The target was the tRNA threonylcarbamoyladenosine biosynthesis protein TsaE from Bacteroidota.

Target sequence: MSSYKAYSEQELKTIASALIQDFRDQKVILFYGEMGVGKTTLIKVICKQLGVEEVTNSPTFSIINEYLSTTNESIYHFDFYRIEKEAEVFDLGYEDYFYSGNYCFVEWPEKIPNLLPNNSVKVNIVQDEENNRIISVVP

Starting minibinder sequence: SPEEASRERQEMARRVTAVFAKYLPEVAGPLARALERANARARAAGSASRSFGGPEQIRNYLRNLIAQKWDEMSPEDRAVIREFLRFLE

Folding the sequences together gives this model.
């Protein structure tokens, strides 16, 4: 378990590099935290560190966005906020992404608790009393 | 043969989806489409096994849903489910 503290967005680049090392060989990364805590911002910075040069945005409406790294590897960003029933993800073909061997960065994974892979990494983001971000990684 | 296994998986998918439509209607449609994708992957791999394959987490998910409704199922529907469970191995 690793833990990091971000006092501002400036520190996210260094934290993202450390997080990527913490992921080791796991590719499905689950981001937990309240709305507005900074999940999407952190995912954007992680994607940039992995070589995504295009503009990235949360796929809240589309549920899945695909990006390409500079090495032409696919990186997938999921946002399950709008999922009402977890079985809905079968219609997205989610298993083809989660078991692809490519990075999957997943917001709102608690919407599909029974369909998450056992070998995923959990990233928790919480605010402290001073509005700093505590980012913890559970492999 | 791989062709026979593919037909058996397709027929099993049709039968089990009909059972799910009775007891778990919200899952039946998505399940039918997921089983079609699993069969397509098995066909592409040239599999002669009746198994749908797939990740253990998805197989466990289906087993848990079945367990939730087991006591409500008719004997005929349970027989279909027992056969389906062999396709999940």
């Amino acid at each position: 378990m690793s833990s990091y503290k971000a006092y501002s967005e400036q520190e996210l680049k260094t934290i993202a590099s450390a997080l990527i090392q913490d992921f080791r060989d796991q590719k499905v990364i689950l981001f937990y935290g309240e709305m507005g805590v900074g999940k999407t911002t952190l995912i954007k910075v992680i994607c940039k560190q992995l070589g995504v040069e295009e503009v990235t945005n949360s796929p809240t409406f589309s549920i899945i966005n695909e990006y390409l790294s500079t090495t032409n590897e696919s990186i997938y960003h999921f946002d399950f906020y709008r999922i009402e029933k977890e079985a809905e993800v079968f219609d997205l073909g989610y298993e083809d992404y989660f078991y692809s061997g490519n990075y999957c960065f997943v917001e709102w994974p608690e919407k599909i608790p029974n369909l998450l892979p056992n070998n995923s990494v959990k990233v928790n983001i919480v605010q402290d009393e001073e509005n700093n971000r505590i980012i913890s990684v559970v492999p | 043969s791989p062709e026979e296994a593919s037909r058996e998986r397709q027929e099993m998918a049709r039968r089990v989806t009909a059972v799910f439509a009775k007891y778990l209607p919200e899952v039946a449609g998505p399940l039918a489409r997921a089983l079609e994708r699993a069969n397509a992957r098995a066909r592409a791999a040239g599999s002669a096994s009746r198994s749908f394959g797939g990740p253990e987490q998805i197989r466990n998910y289906l087993r848990n849903l079945i367990a939730q409704k087991w006591d409500e199922m008719s004997p005929e529907d349970r027989a279909v489910i027992r056969e389906f469970l062999r396709f999940l191995e």

All structures and outcomes described here were computed predictions, not laboratory measurements.

The first round, V27M in the binder's second helix, was predicted to impair binding severely. The valine had only grazed target A87, and with methionine the binder could not be placed reliably. The longer side chain may have been hard to accommodate in this particular design, which remained the template for further mutations.

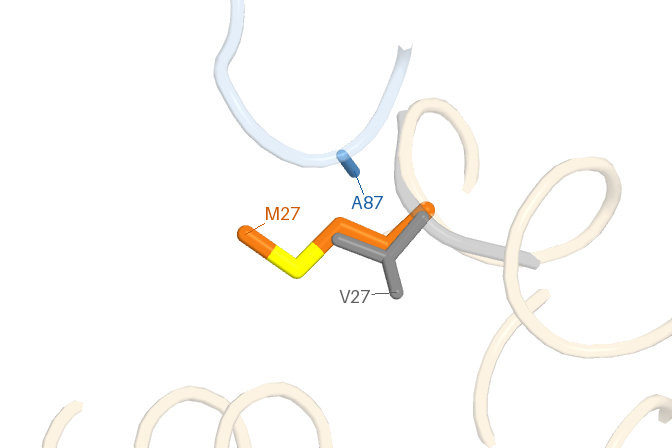
V27M beside target A87, with the variant laid onto the earlier pose (old side chain gray, new one orange, target residues blue). These views use one predicted model apiece and draw its polar contacts as dashes; a bond that most other predictions lack is treated as absent in the text.

E26R, one position earlier, was predicted to be harmless but no improvement, and was not kept. The glutamate had lain just within reach of target K85. Arginine rested against that lysine but brought like charges together, so added contact and repulsion may have cancelled.

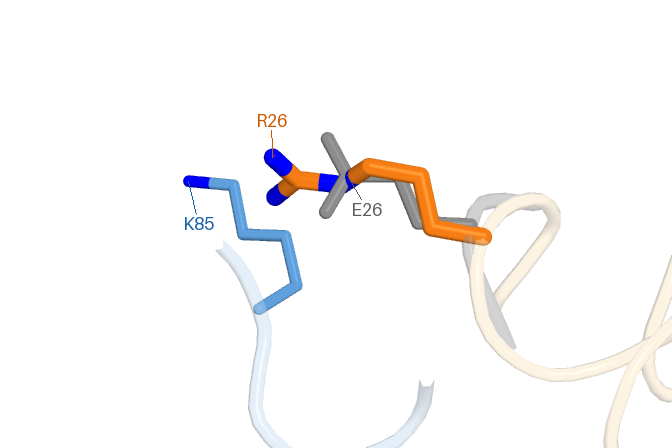
E26R with target K85.

In the third helix, Q57V was far inferior by the score. Glutamine had made only glancing contact with target Y99, N114, L116 and N118, yet the variant had no convincing bound arrangement. Valine is shorter, cannot hydrogen-bond through its side chain and suits helices less well, any of which could have mattered.

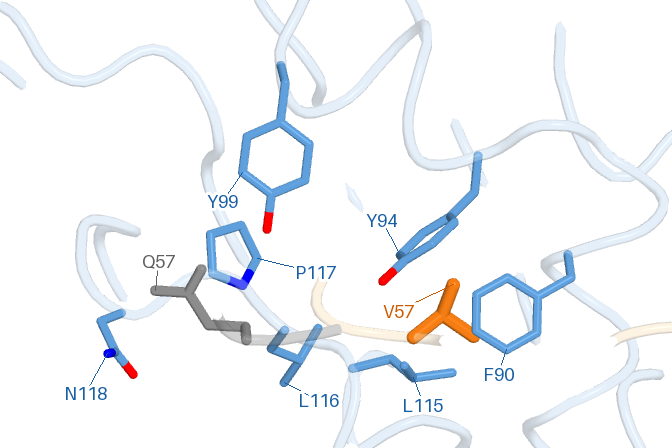
Q57V laid onto the earlier pose, near target Y99, L115, L116 and N118.

S6R left the expected affinity essentially unchanged and was set aside. Neither serine nor arginine made lasting contact with the target from this site in the first helix, so the new charge apparently had no partner there.

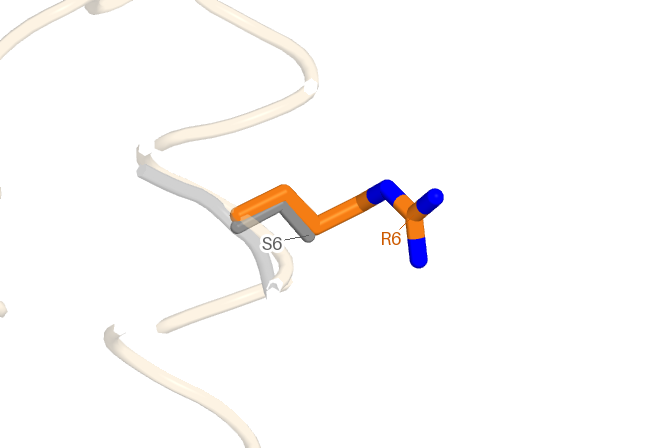
S6R, with no target residue close enough to draw.

The next round, Y61Q in the third helix, was predicted to be very harmful. Tyrosine had lain against target E86, F90, N114 and L115, whereas the glutamine variant had no dependable placement. A flexible polar side chain was probably a poor substitute for a broad ring against the nonpolar F90 and L115.

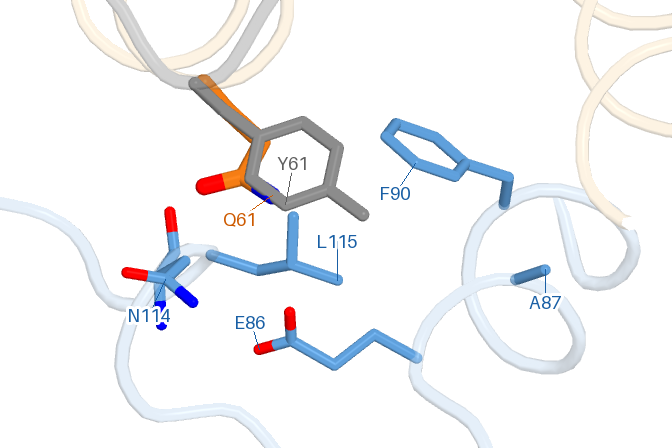
Y61Q among target E86, A87, F90, N114 and L115.

F87R, in the binder's fourth helix, was neutral by the score and was not adopted. Although the chemical change was drastic, neither side chain engaged the target consistently.

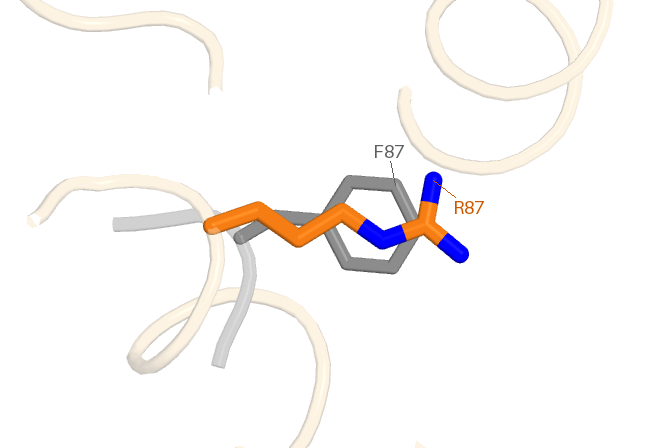
F87R, with no target residue within drawing range.

A34G, in the second helix, was expected to enhance affinity and entered the template. Alanine had touched target F90; glycine gave up that contact, while binder R37 gained one with target G93. Glycine usually destabilizes a helix, but removing the methyl group may have let this one settle closer to the target.

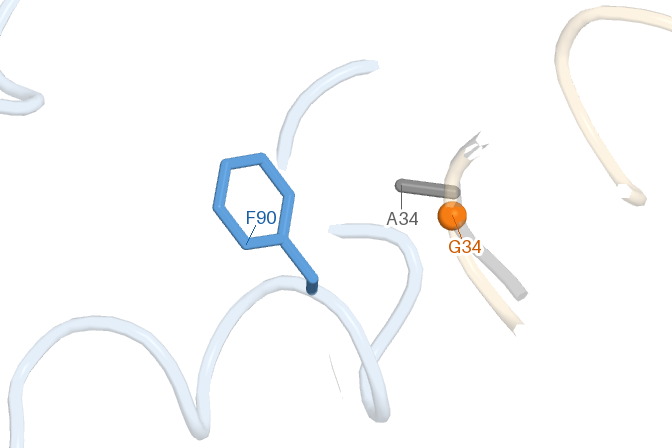
A34G beside target F90.

The loop mutation P55V was predicted to impair binding. Both residues leaned on target Y99, but binder R37 lost its salt bridge to target E95 and gained a hydrogen bond to the backbone of D91. Proline's rigidity may have helped position neighboring parts of the interface, and it stayed.

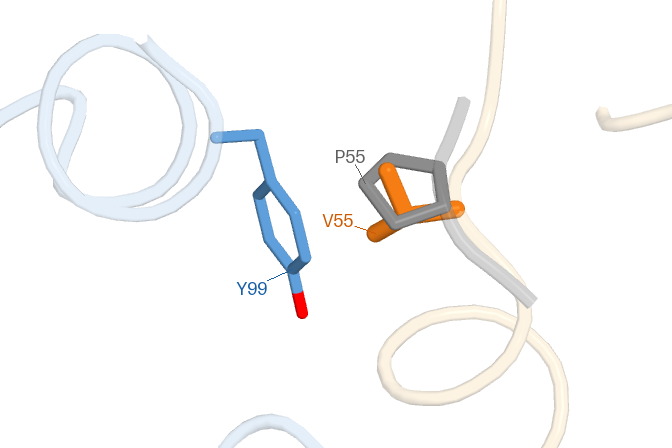
P55V beside target Y99.

I58S, in the third helix, was inferior to the template by the score. Isoleucine had nestled against target F90, Y94 and E95, and with serine the binder's position became uncertain. A small hydroxyl-bearing side chain presumably could not cover this largely aromatic patch.

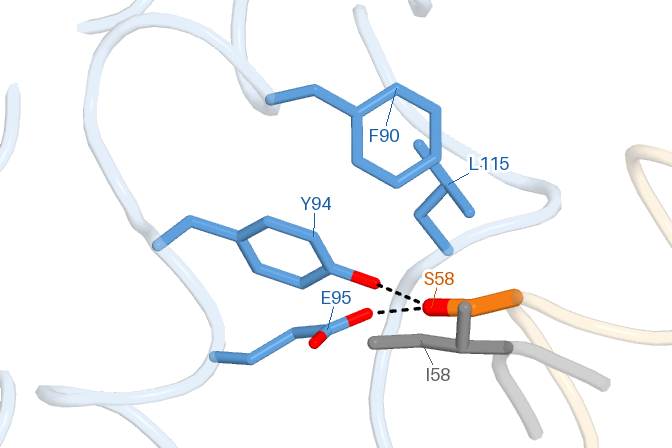
I58S with target F90, Y94, E95 and L115.

R33K, in the second helix, was predicted to be helpful and was carried forward. Lysine preserved arginine's salt bridge to target D91 and also packed against that residue. The slimmer side chain may have fitted more closely in this template.

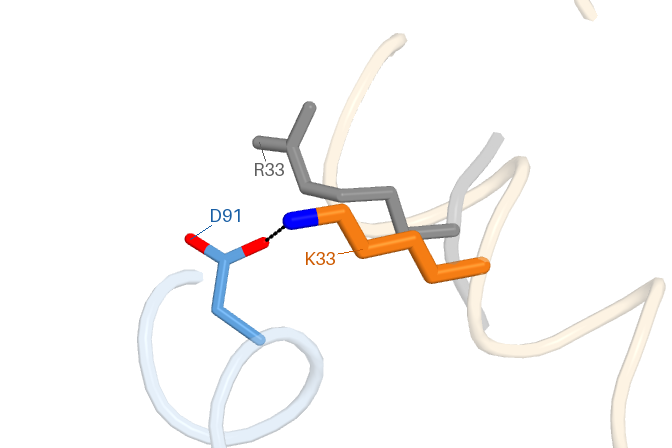
R33K beside target D91.

Combining K33R, G34A and A48S was expected to reduce affinity sharply. Arginine kept the salt bridge to target D91 without lysine's packing, and alanine pressed on target F90 where glycine had only skimmed F90 and E95. Binder V27 lost its contact with target A87, while loop position 48 stayed clear of the target. Undoing both earlier gains was the likely cause, though no mutation was isolated.

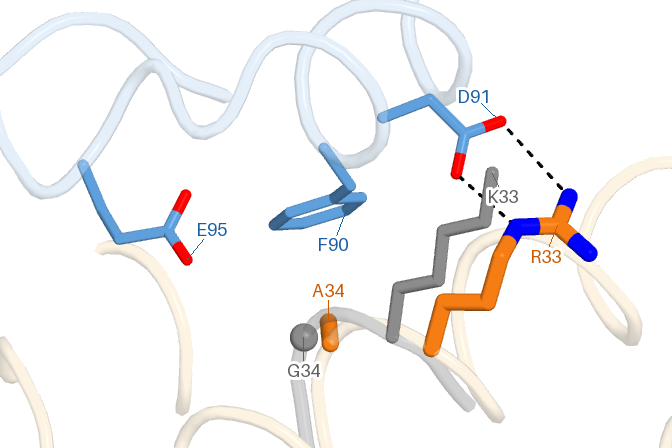
K33R and G34A with target F90, D91 and E95.

A48S paired with G54F was superior by the score, and both joined the template. Neither loop position had a persistent target contact before or after. The contacts therefore did not explain the gain, and neither mutation could be credited alone.

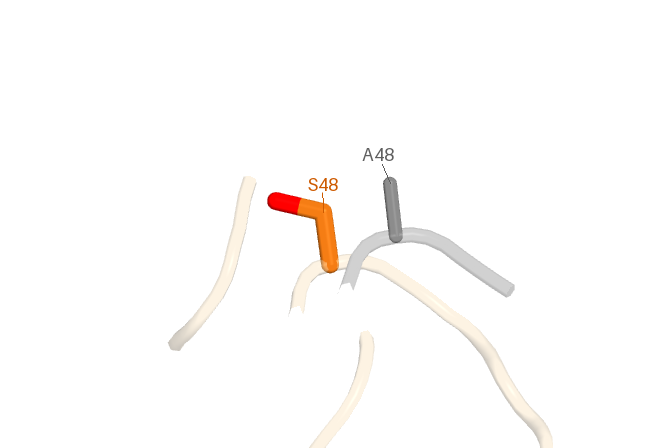
A48S, with no target residue near enough to show.

Together, E26D and I58V were predicted to be harmful. Aspartate retained the salt bridge that glutamate now made with target K85, and valine, like isoleucine, met target F90 and Y94. Binder R37, however, traded its salt bridge to target E95 for a hydrogen bond to the backbone of D91, suggesting that the shorter side chains had shifted the interface.

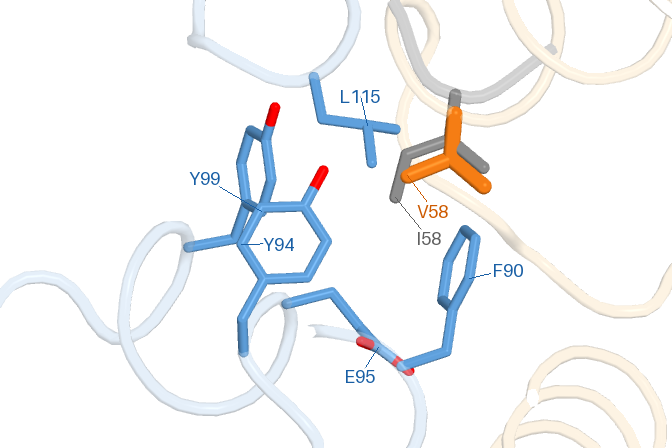
I58V with target F90, Y94, E95, Y99 and L115.

I58V alone was predicted to impair binding greatly. Valine still reached target F90 and Y94, and binder Q57 gained contact with target L115. As with serine, lost nonpolar bulk was a plausible cause, since touching the same residues need not mean filling the space between them. The milder loss in the previous round hinted that E26D had partly compensated.

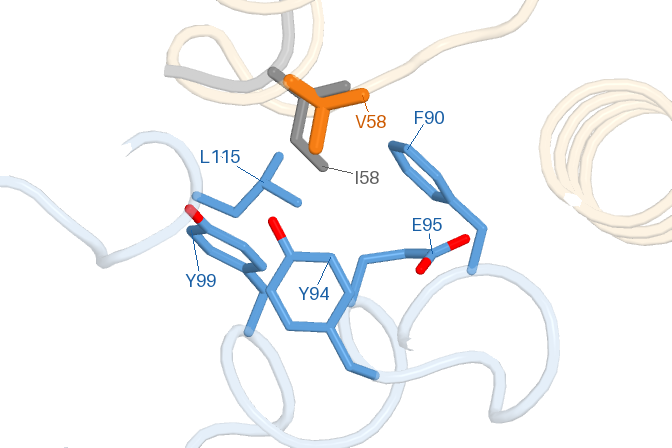
I58V near target F90, Y94 and their neighbors.

On its own, K33R was expected to reduce affinity, so lysine stayed. The salt bridge to target D91 survived but the packing against it did not, supporting the idea that fit mattered as well as charge in this template.

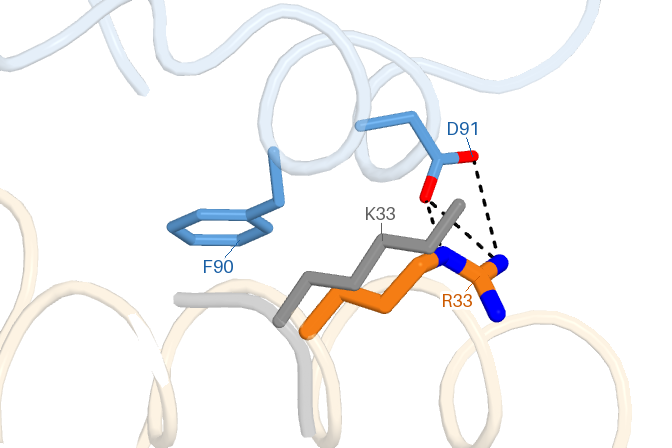
K33R with target F90 and D91.

A round combining K33R, E36A and F87W came out inferior by the score. This time arginine kept both the packing and the salt bridge with target D91, and binder positions 36 and 87 had no stable target contact in either form. The contacts left this loss unexplained, and packing on D91 was evidently not the whole story.

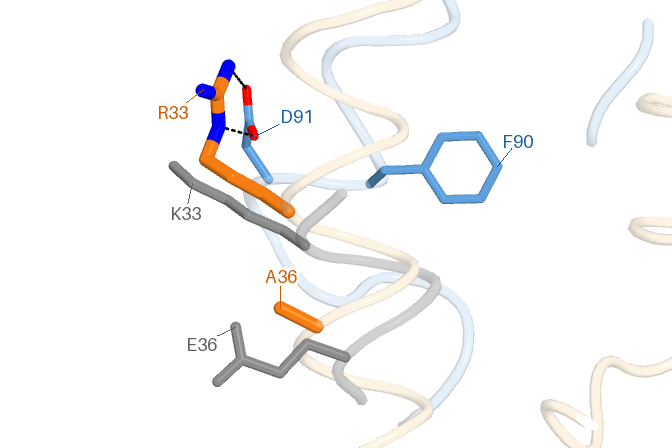
K33R and E36A with target F90 and D91.

E26D, V27M and K33R together were predicted to improve binding and became part of the template. Aspartate maintained the salt bridge to target K85, and arginine the one to D91, though without lysine's packing. Methionine extended valine's contact with target A87 to include F90. Elsewhere, binder F54 now met target F90, and binder R41 and I58 packed against target E95.

V27M and K33R had each been unfavorable alone, so their effects seemed to depend on context. Changes made since the first round, perhaps including the glycine at binder position 34, may have let methionine reach F90, but no single mutation could claim the gain.

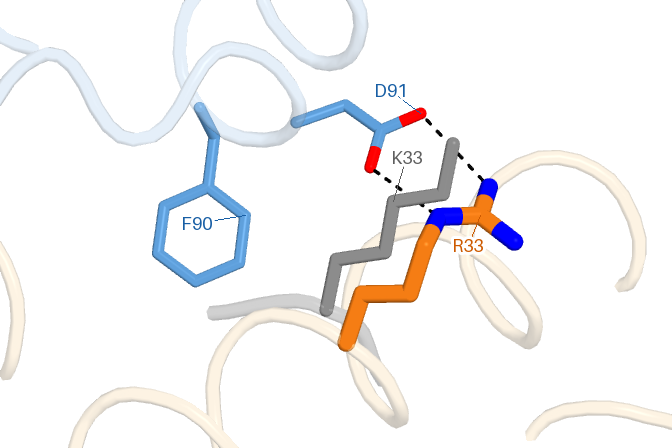
K33R near target F90 and D91.

The combination of R41H, P55F and Q57H was predicted to be highly harmful. In the template, binder R41 had formed salt bridges with target E95 and D96, P55 had rested on target Y99, and Q57 had touched target L115 while hydrogen-bonding to the backbone of N114. The variant yielded no trustworthy complex. Replacing arginine with a shorter, mostly uncharged histidine plausibly cost the acidic pairings, although either of the other mutations could have contributed.

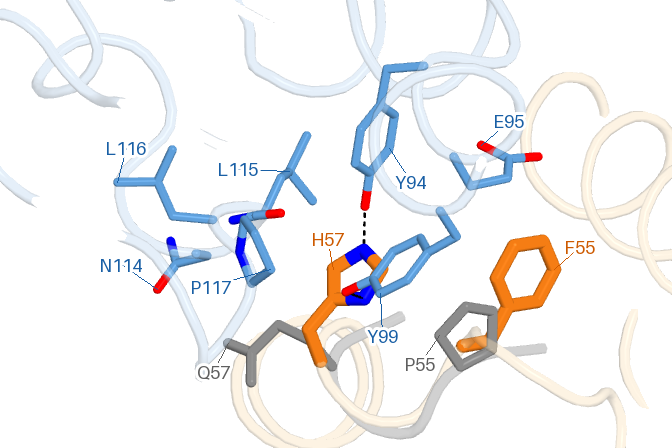
Q57H and P55F near target Y94, E95, Y99, N114 and L115.

With G34A, F54L and P55S, affinity was expected to fall steeply. Alanine bore against target F90, which glycine had merely brushed, while leucine lost phenylalanine's contact with that ring. Serine still touched target Y99, but binder R41 lost its packing and salt bridge with target E95, and binder Q57 its hydrogen bond to target N114. The restored methyl group and a looser loop may have displaced the binder.

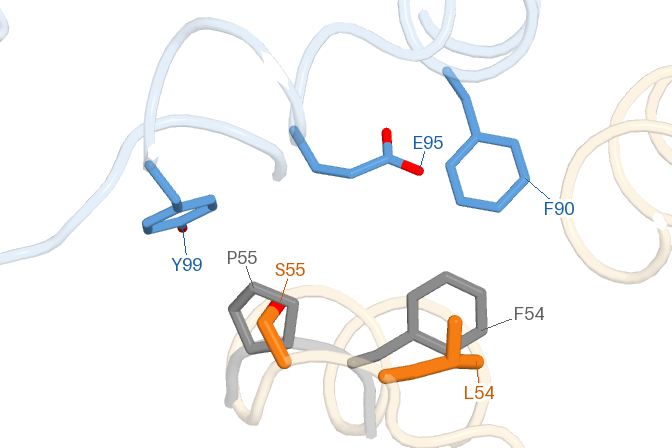
P55S and F54L with target F90, E95 and Y99.

The best design was the template formed by the E26D, V27M and K33R round. It differed from the start by E26D, V27M, A34G, A48S and G54F, position 33 having returned to arginine. It was far superior to the start by the score, and its interface was modelled with confidence.

Final sequence: SPEEASRERQEMARRVTAVFAKYLPDMAGPLARGLERANARARAAGSSSRSFGFPEQIRNYLRNLIAQKWDEMSPEDRAVIREFLRFLE

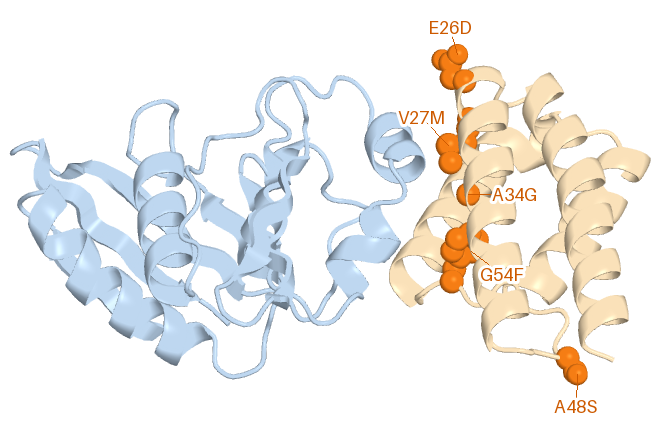
The whole final complex, with the target pale blue, the binder pale orange and side chains that differ from the start as orange spheres.

The predictions favored a binder that surrounded target F90 with substantial nonpolar and aromatic side chains: M27, F54, I58 and Y61. Glycine was preferred at nearby binder position 34, apparently to leave room. Around this center they favored complementary charges, with an acidic residue at 26 facing target K85, a basic residue at 33 facing D91, and arginines at 37 and 41 facing the E95 and D96 patch. Binder P30 against target D91, P55 against Y99 and Q57 at the backbone of N114 completed the interface.

The predictions disfavored shrinking binder I58, removing the ring of Y61, replacing P55 or Q57, and combinations that restored A34 or removed R41. Methionine at 27 and the choice between lysine and arginine at 33 depended on the surrounding sequence, so a mutation disfavored in one template could still belong to a favored combination in another.